# A minibinder against phosphinothricin acetyltransferase

The target is a phosphinothricin acetyltransferase from *Ferrimonas*. Its site combines the N-terminal strand, an alanine-rich helix and the turn that ends it, and neighbouring helix and loop segments.

Target sequence: MIRPYQPGDIPAITAIYNHYVEHEIATFEEVALSDAQMTERLTAIAATYPVLVLEEQGRCVGYAYGNHFKPRSAYRYCAETTVYLAPDCIGGGRGSRLYRALLDALAAQGIREVLGVLTQPNPASAALHQKLGYRHQGTLTAVGFKFGRWLDVAFWQKSLTERKS

Starting binder, 86 residues: MRDFEELFRSPEFERLVEEALEELFERAGDDPEEFYREVARLVEGSRFADAPPEYRGRFANALMEEGFYGGSESPAGAAFRRSLRR

This is the structural model for those sequences.
Amino acid sequence: MIRPYQPGDIPAITAIYNHYVEHEIATFEEVALSDAQMTERLTAIAATYPVLVLEEQGRCVGYAYGNHFKPRSAYRYCAETTVYLAPDCIGGGRGSRLYRALLDALAAQGIREVLGVLTQPNPASAALHQKLGYRHQGTLTAVGFKFGRWLDVAFWQKSLTERKS
Amino acid sequence: MRDFEELFRSPEFERLVEEALEELFERAGDDPEEFYREVARLVEGSRFADAPPEYRGRFANALMEEGFYGGSESPAGAAFRRSLRR
Repeated sequence: MIRPYQPGDIPAITAIYNHYVEHEIATFEEVALSDAQMTERLTAIAATYPVLVLEEQGRCVGYAYGNHFKPRSAYRYCAETTVYLAPDCIGGGRGSRLYRALLDALAAQGIREVLGVLTQPNPASAALHQKLGYRHQGTLTAVGFKFGRWLDVAFWQKSLTERKS
Repeated sequence: MRDFEELFRSPEFERLVEEALEELFERAGDDPEEFYREVARLVEGSRFADAPPEYRGRFANALMEEGFYGGSESPAGAAFRRSLRR
């Protein structure tokens, strides 16, 4: 089931995120968050953007949200999209289902363009974005440094609406 | 709309959300993933269709929150919420 997040989800969301903070390149954050810090972050995001949870058998196994791409107002029709799954729940179409629900929720909000910002290498994430209709737009080389390695960031883009002539 | 903040705090907004939810429950049936698609369609046809995303998003989010967690007792709303247990 894919549903809006609730305050009771915060411990599970924090645990999922901190796995990636501590062990993976998918986030450039390097210091684990407390539940209070995650609460503050998601409260701010949820004031404007959808924040969704994938729940299976009473367990939160993933979350997804939209966020500002850039603060200047001309960007207001664009959002950056983010999805994380619990590391033991990767696969089975979970990422695709959760991400598609997020895209529908963003379209409802009037977002026209969505951006995926992907650290490389991550062929599974690139494949997921391609499956969802994102197109690769470019790669910034060596803009991140984590685990003693220089890391590239790829930008992927999807239009949520048809343009009118 | 001159002042969306006043609208969002008013009883009129609560009525707009309630009326929209009844339509959404009828259209989505017992499929919560279809509910998100139906919210997008409904909002595009609403008085909020041309509002900036900050305000359009408040309406869309209210529909999603009340759809999943609200107290509606209509037959369609009950059927939708029953499907969340699958």

All structures and binding effects described here come from computation, not measurement.

In the starting model, binder helix 3 lies against target Ile2 and the helix running from target Arg97 to Gln109. Binder helix 4 reaches from the end of that helix to target Arg3, Pro4 and Gln6. Each round edits the best design so far, and edits carry forward only if they improve on it.

## Along the N-terminal strand

Round 1 combines G57Q and Y69W. In brief, predicted binding is far worse. Binder Gly57 only grazes target Gln109, whereas binder Tyr69 hydrogen-bonds to target Arg3 and the Pro4 backbone and rests against Pro4 and Gln6. Tryptophan is larger and lacks the hydroxyl, so it may fit poorly, but the variant has no reliable bound model in which to separate the two edits.

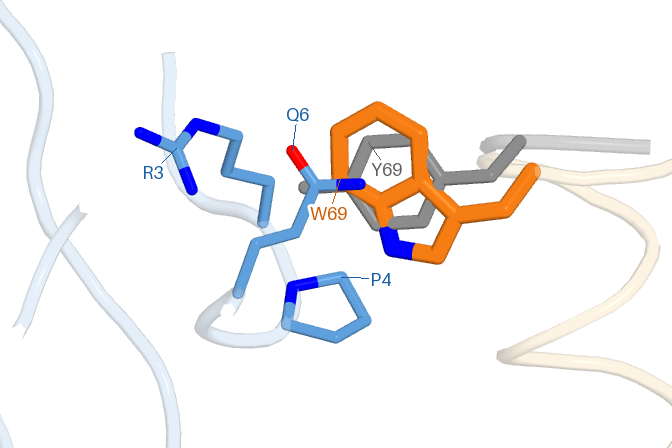
Y69W beside target Arg3, Pro4 and Gln6, with the old side chain gray, the new one orange and target residues blue. Dashes in these pictures mark polar contacts in a single prediction; the discussion ignores those that don't recur across predictions.

Round 2 makes E65V and L84M, and modelled binding deteriorates. Binder Val65 meets target Pro4, which the glutamate only brushes, and binder Met84 lies against target Met1 as the leucine does. These contacts do not explain the decline.

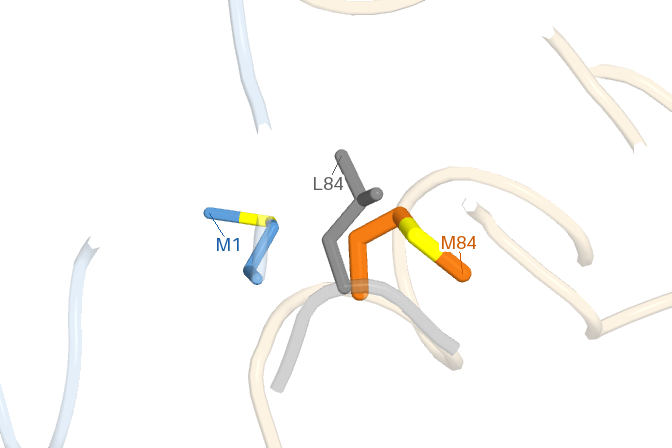
L84M beside target Met1.

Round 3 pairs F68Y with Y69L. All told, the variant is predicted to bind much more weakly, and its placement is uncertain. Binder Phe68 originally covers target Arg3 and Pro4. Tyrosine adds a hydroxyl to that ring, while leucine at 69 gives up both a ring and side-chain hydrogen bonding. Either could loosen the hold on the strand.

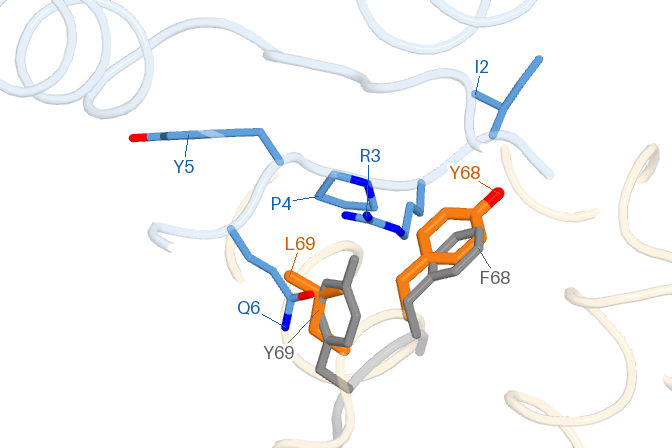
Y69L and F68Y beside target Ile2 through Gln6.

## Around the end of the target helix

Round 4 introduces V43E and R56L. Binding-wise, the variant is predicted to be impaired. Binder Arg56 hydrogen-bonds to the backbone of target Ala107 and Ala108, at a helix end where exposed carbonyls suit a positive donor. Leucine keeps only the contact with target Gln109, and binder Ala60 leaves target Ala108. Binder position 43 stays peripheral. The losses may outweigh new bonds from binder Asn61 to the backbone of target Ala46 and Tyr49.

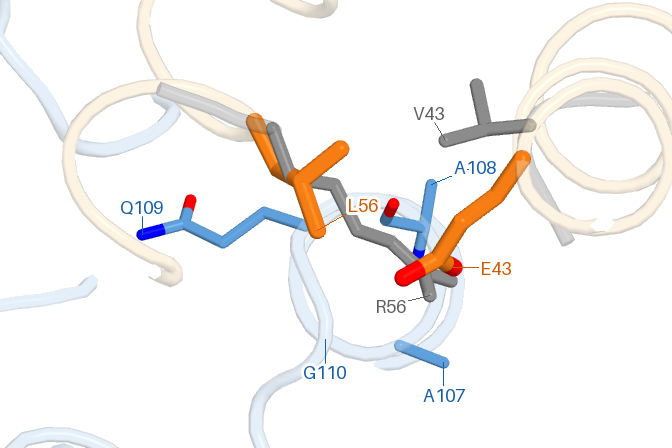
R56L and V43E beside target Ala107 through Gly110.

Round 5 brings R37K and R56F, which appear to impair predicted binding severely. Lysine retains the charge with which binder Arg37 pairs with target Asp104, but phenylalanine cannot replace the hydrogen bonds of binder Arg56. That loss is a plausible cause, though no dependable pose emerges to support it.

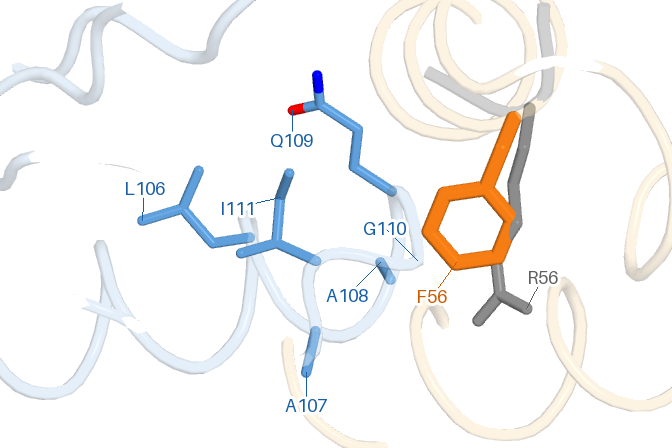
R56F, with the variant laid onto the earlier design's pose, beside target Leu106 through Ile111.

Round 6 tries R37D and P53H. Once they are made, the binder is expected to grip more loosely than the best design so far. Binder Asp37 replaces a salt bridge to target Asp104 with a nearby like charge, while binder His53 touches target Arg76 and Tyr77 as proline does. Repulsion is the likelier explanation, despite new contacts from binder Ala60 and Asn61 to target Gln109.

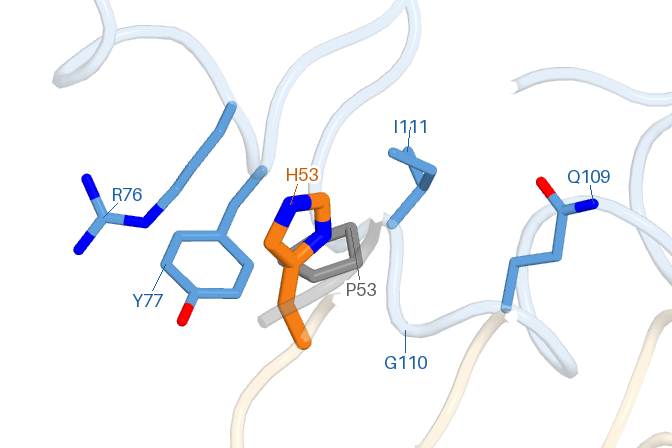
P53H beside target Arg76, Tyr77 and Gln109 through Ile111.

## Between strand and helix

Round 7 installs A60W and F68W. In a word, the prediction is worse. Binder Trp60 trades alanine's contact with target Ala108 for Pro50, Ala105 and Gln109, and binder Trp68 adds target Met1 to Arg3 and Pro4. Other contacts form too, but binder Glu33 loses target Ile2 and its salt bridge to Arg97, and binder Tyr36 loses target Ala101. The bulky rings may gain their contacts at the expense of helix 3.

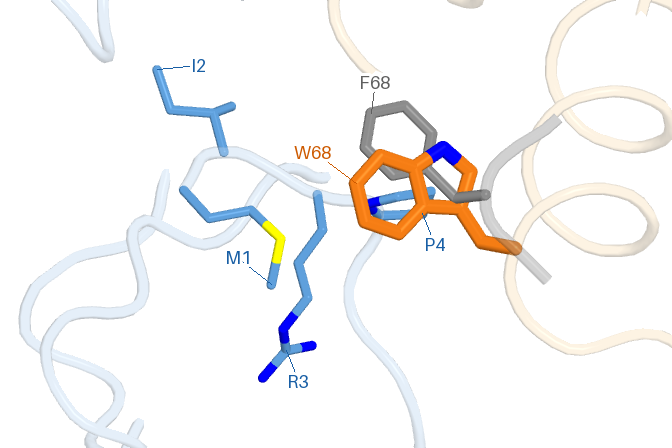
F68W beside target Met1 through Pro4.

Round 8 makes E33A and F68K, after which computed binding deteriorates sharply. No trustworthy complex results. Alanine cannot form the salt bridge to target Arg97, and lysine replaces the ring lying on target Arg3 with a charge that could repel it. Either or both may matter.

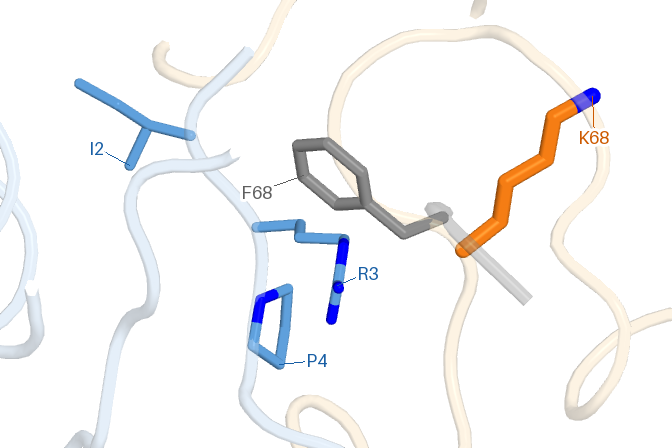
F68K beside target Ile2, Arg3 and Pro4.

Round 9 combines Y36M and M64L. All told, this variant is predicted to bind more strongly, and both edits carry forward. Binder Met36 keeps tyrosine's packing against target Ile2 and Leu52, without its backbone hydrogen bond to Ile2 or its contact with Ala101. Binder position 64 moves from target Ala105 to Pro4.

Elsewhere, binder Pro53 gains target Gly110 and Ile111, and binder Glu54 gains target Thr48, although binder Glu33 loses its salt bridge. Better seating on the nonpolar surface may compensate, but neither edit can be credited alone.

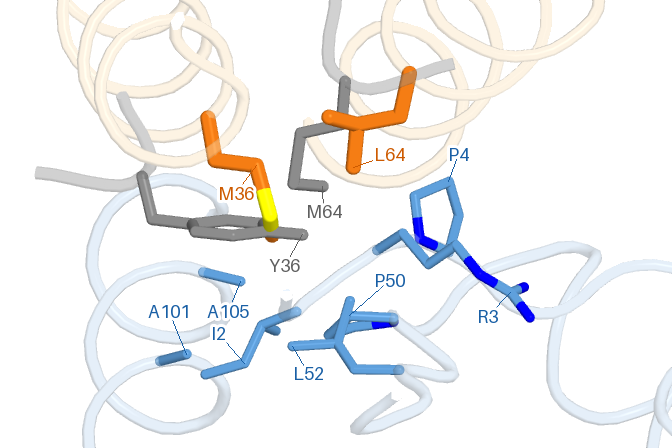
Y36M and M64L among target residues including Ile2, Pro4, Leu52, Ala101 and Ala105.

Round 10 pairs M36Q with R58K. In terms of predicted binding, the variant is impaired. Binder Gln36 bonds to the backbone of target Ile2 but gives up methionine's packing against Ile2 and Leu52, and binder Leu64 loses target Pro4. Binder position 58 only skims target Ala47 and Thr48 with either side chain. This suggests that nonpolar packing at 36 is worth more than the hydrogen bond.

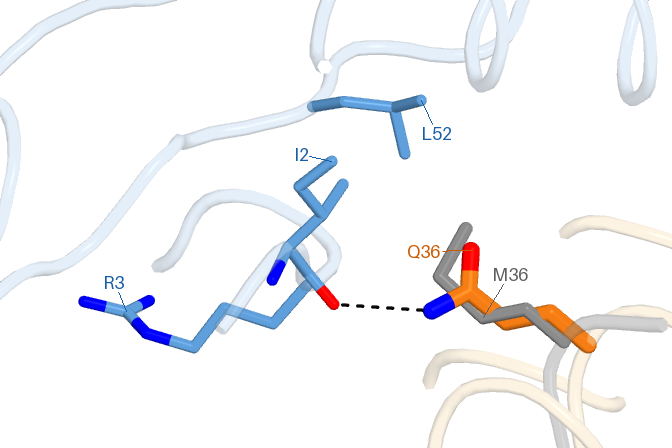
M36Q beside target Ile2, Arg3 and Leu52.

## The surface around target Gln109

Round 11 introduces P53L and R56Y, which appear to weaken modelled binding greatly and leave the pose unresolved. Beforehand, binder Pro53 nestles against target Tyr77, Gly110 and Ile111, and binder Arg56 bonds to the backbone of target Ala108. Leucine may alter the start of helix 4, and tyrosine cannot offer arginine's charge to the target's helix end.

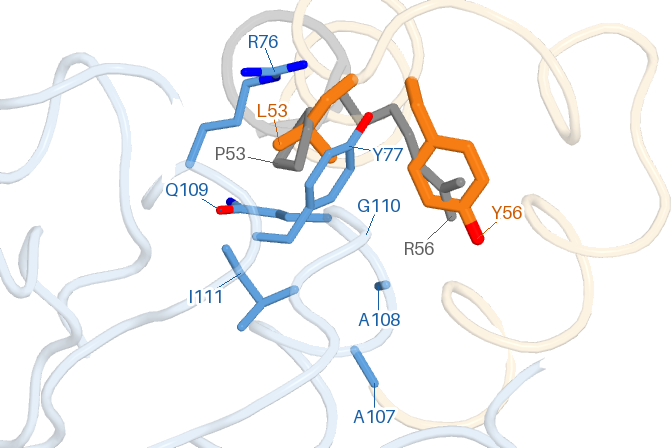
P53L and R56Y beside target Arg76, Tyr77 and Ala107 through Ile111.

Round 12 makes G57R and L64I. With these in place, the binder is expected to grip more tightly than the best design so far, and both are kept. Where glycine scarcely reaches the target, binder Arg57 lies against target Thr48 and Gln109, hydrogen-bonding to the Thr48 backbone and to Gln109. Binder Ile64 meets target Ala105 instead of Pro4.

The pose also shifts. Binder Glu33 regains target Ile2 and the Arg97 salt bridge, while binder Met36 leaves Ile2 and binder Pro53 leaves target Gly110 and Ile111. The gain may reflect the longer side chain at 57, the new seating or both.

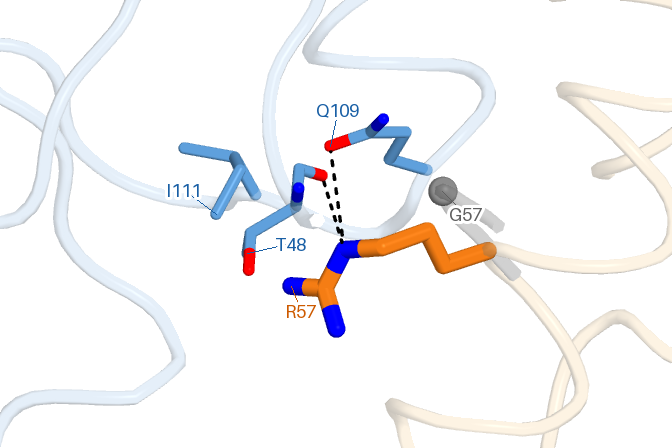
G57R beside target Thr48, Gln109 and Ile111.

Round 13 combines N61Q and E66R. Summed up in a word, predicted binding is better, and both edits carry forward. Binder Gln61 loses asparagine's hydrogen bond to target Gln109 and only brushes that residue and target Ala46 through Tyr49. Binder position 66 has no persistent contact before or after. Binder Tyr69 gains a hydrogen bond to target Arg3, but contacts at the edited positions do not explain the improvement.

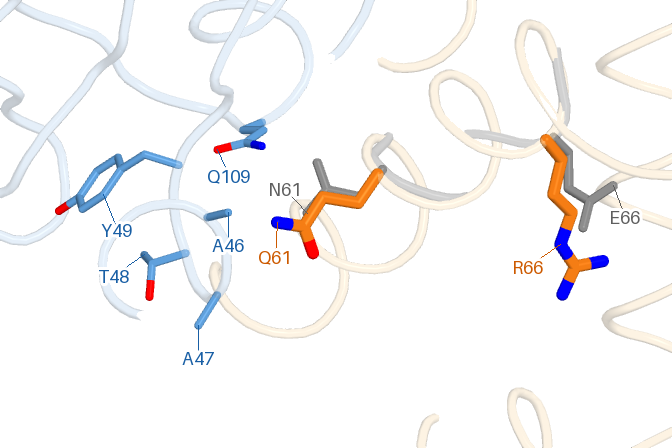
N61Q and E66R with target Ala46 through Tyr49 and Gln109.

## Across the interface

Round 14 brings M36Y and R56K, and computed binding deteriorates. Binder Met36 touches target Leu52 and Ala105; tyrosine instead contacts target Ile2, Leu52 and Ala101 and restores the backbone bond to Ile2. Binder Lys56 still lies against target Gln109 and Gly110 but lacks arginine's bonds to Ala107 and Ala108. Charge alone may be insufficient at 56, although tyrosine could share the responsibility.

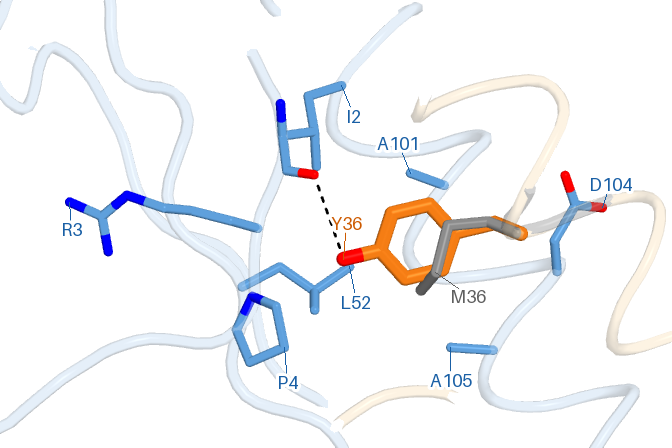
M36Y among target residues including Ile2, Leu52, Ala101 and Ala105.

Round 15 pairs A60S with F68W. All told, the variant is predicted to bind far more weakly, with no credible bound arrangement. Serine adds a polar group where binder Ala60 fits against target Ala108 and Gln109, and tryptophan enlarges the ring over target Arg3 and Pro4. Both rounds containing F68W go against it, but neither isolates it.

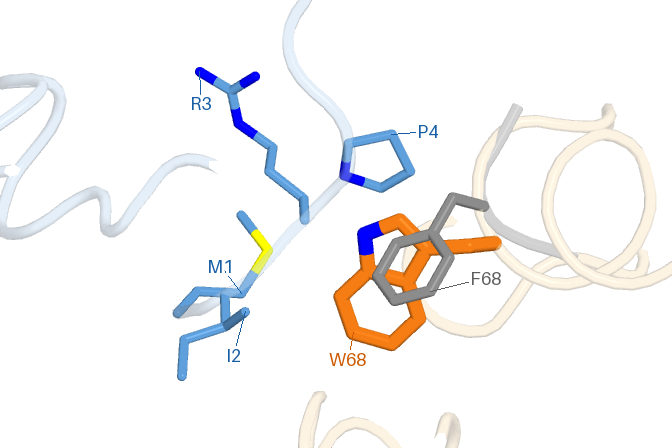
F68W, with the variant laid onto the earlier design's pose, beside target Met1 through Pro4.

## What the site asks of a binder

The best design overall comes from round 13. It differs from the start by Y36M, G57R, N61Q, M64I and E66R, and is predicted to bind far better, with a confidently modelled interface.

Final binder: MRDFEELFRSPEFERLVEEALEELFERAGDDPEEFMREVARLVEGSRFADAPPEYRRRFAQALIERGFYGGSESPAGAAFRRSLRR

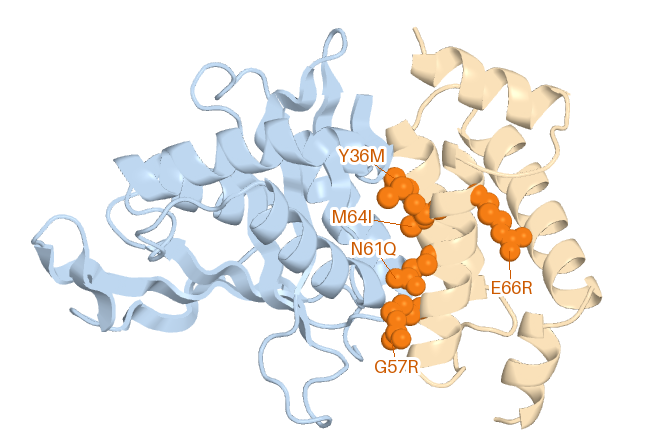
The final complex, with the target pale blue, the binder pale orange and side chains that differ from the start as orange spheres.

Because the edits come in pairs, preferences at single positions remain inferences. The predictions favor two anchors on the binder: Arg56, donating hydrogen bonds to the end of the target helix, and the aromatic pair Phe68 and Tyr69 on the N-terminal strand. Every variant altering either anchor fares worse.

Between the anchors, they favor nonpolar binder side chains of modest size: Met36 against target Leu52 and Ala105, Ile64 against Ala105, and Ala40 and Ala60 against Ala108. Around the rim, the favored design places binder Glu33 opposite target Arg97, binder Arg37 by target Asp104, binder Pro53 on target Tyr77, and binder Arg57 across target Thr48 and Gln109.

The predictions discourage a negative charge near target Asp104, a polar replacement for binder Met36, and tryptophan at binder positions 60, 68 or 69. An added contact or hydrogen bond is no assurance of better predicted binding when the fit suffers elsewhere.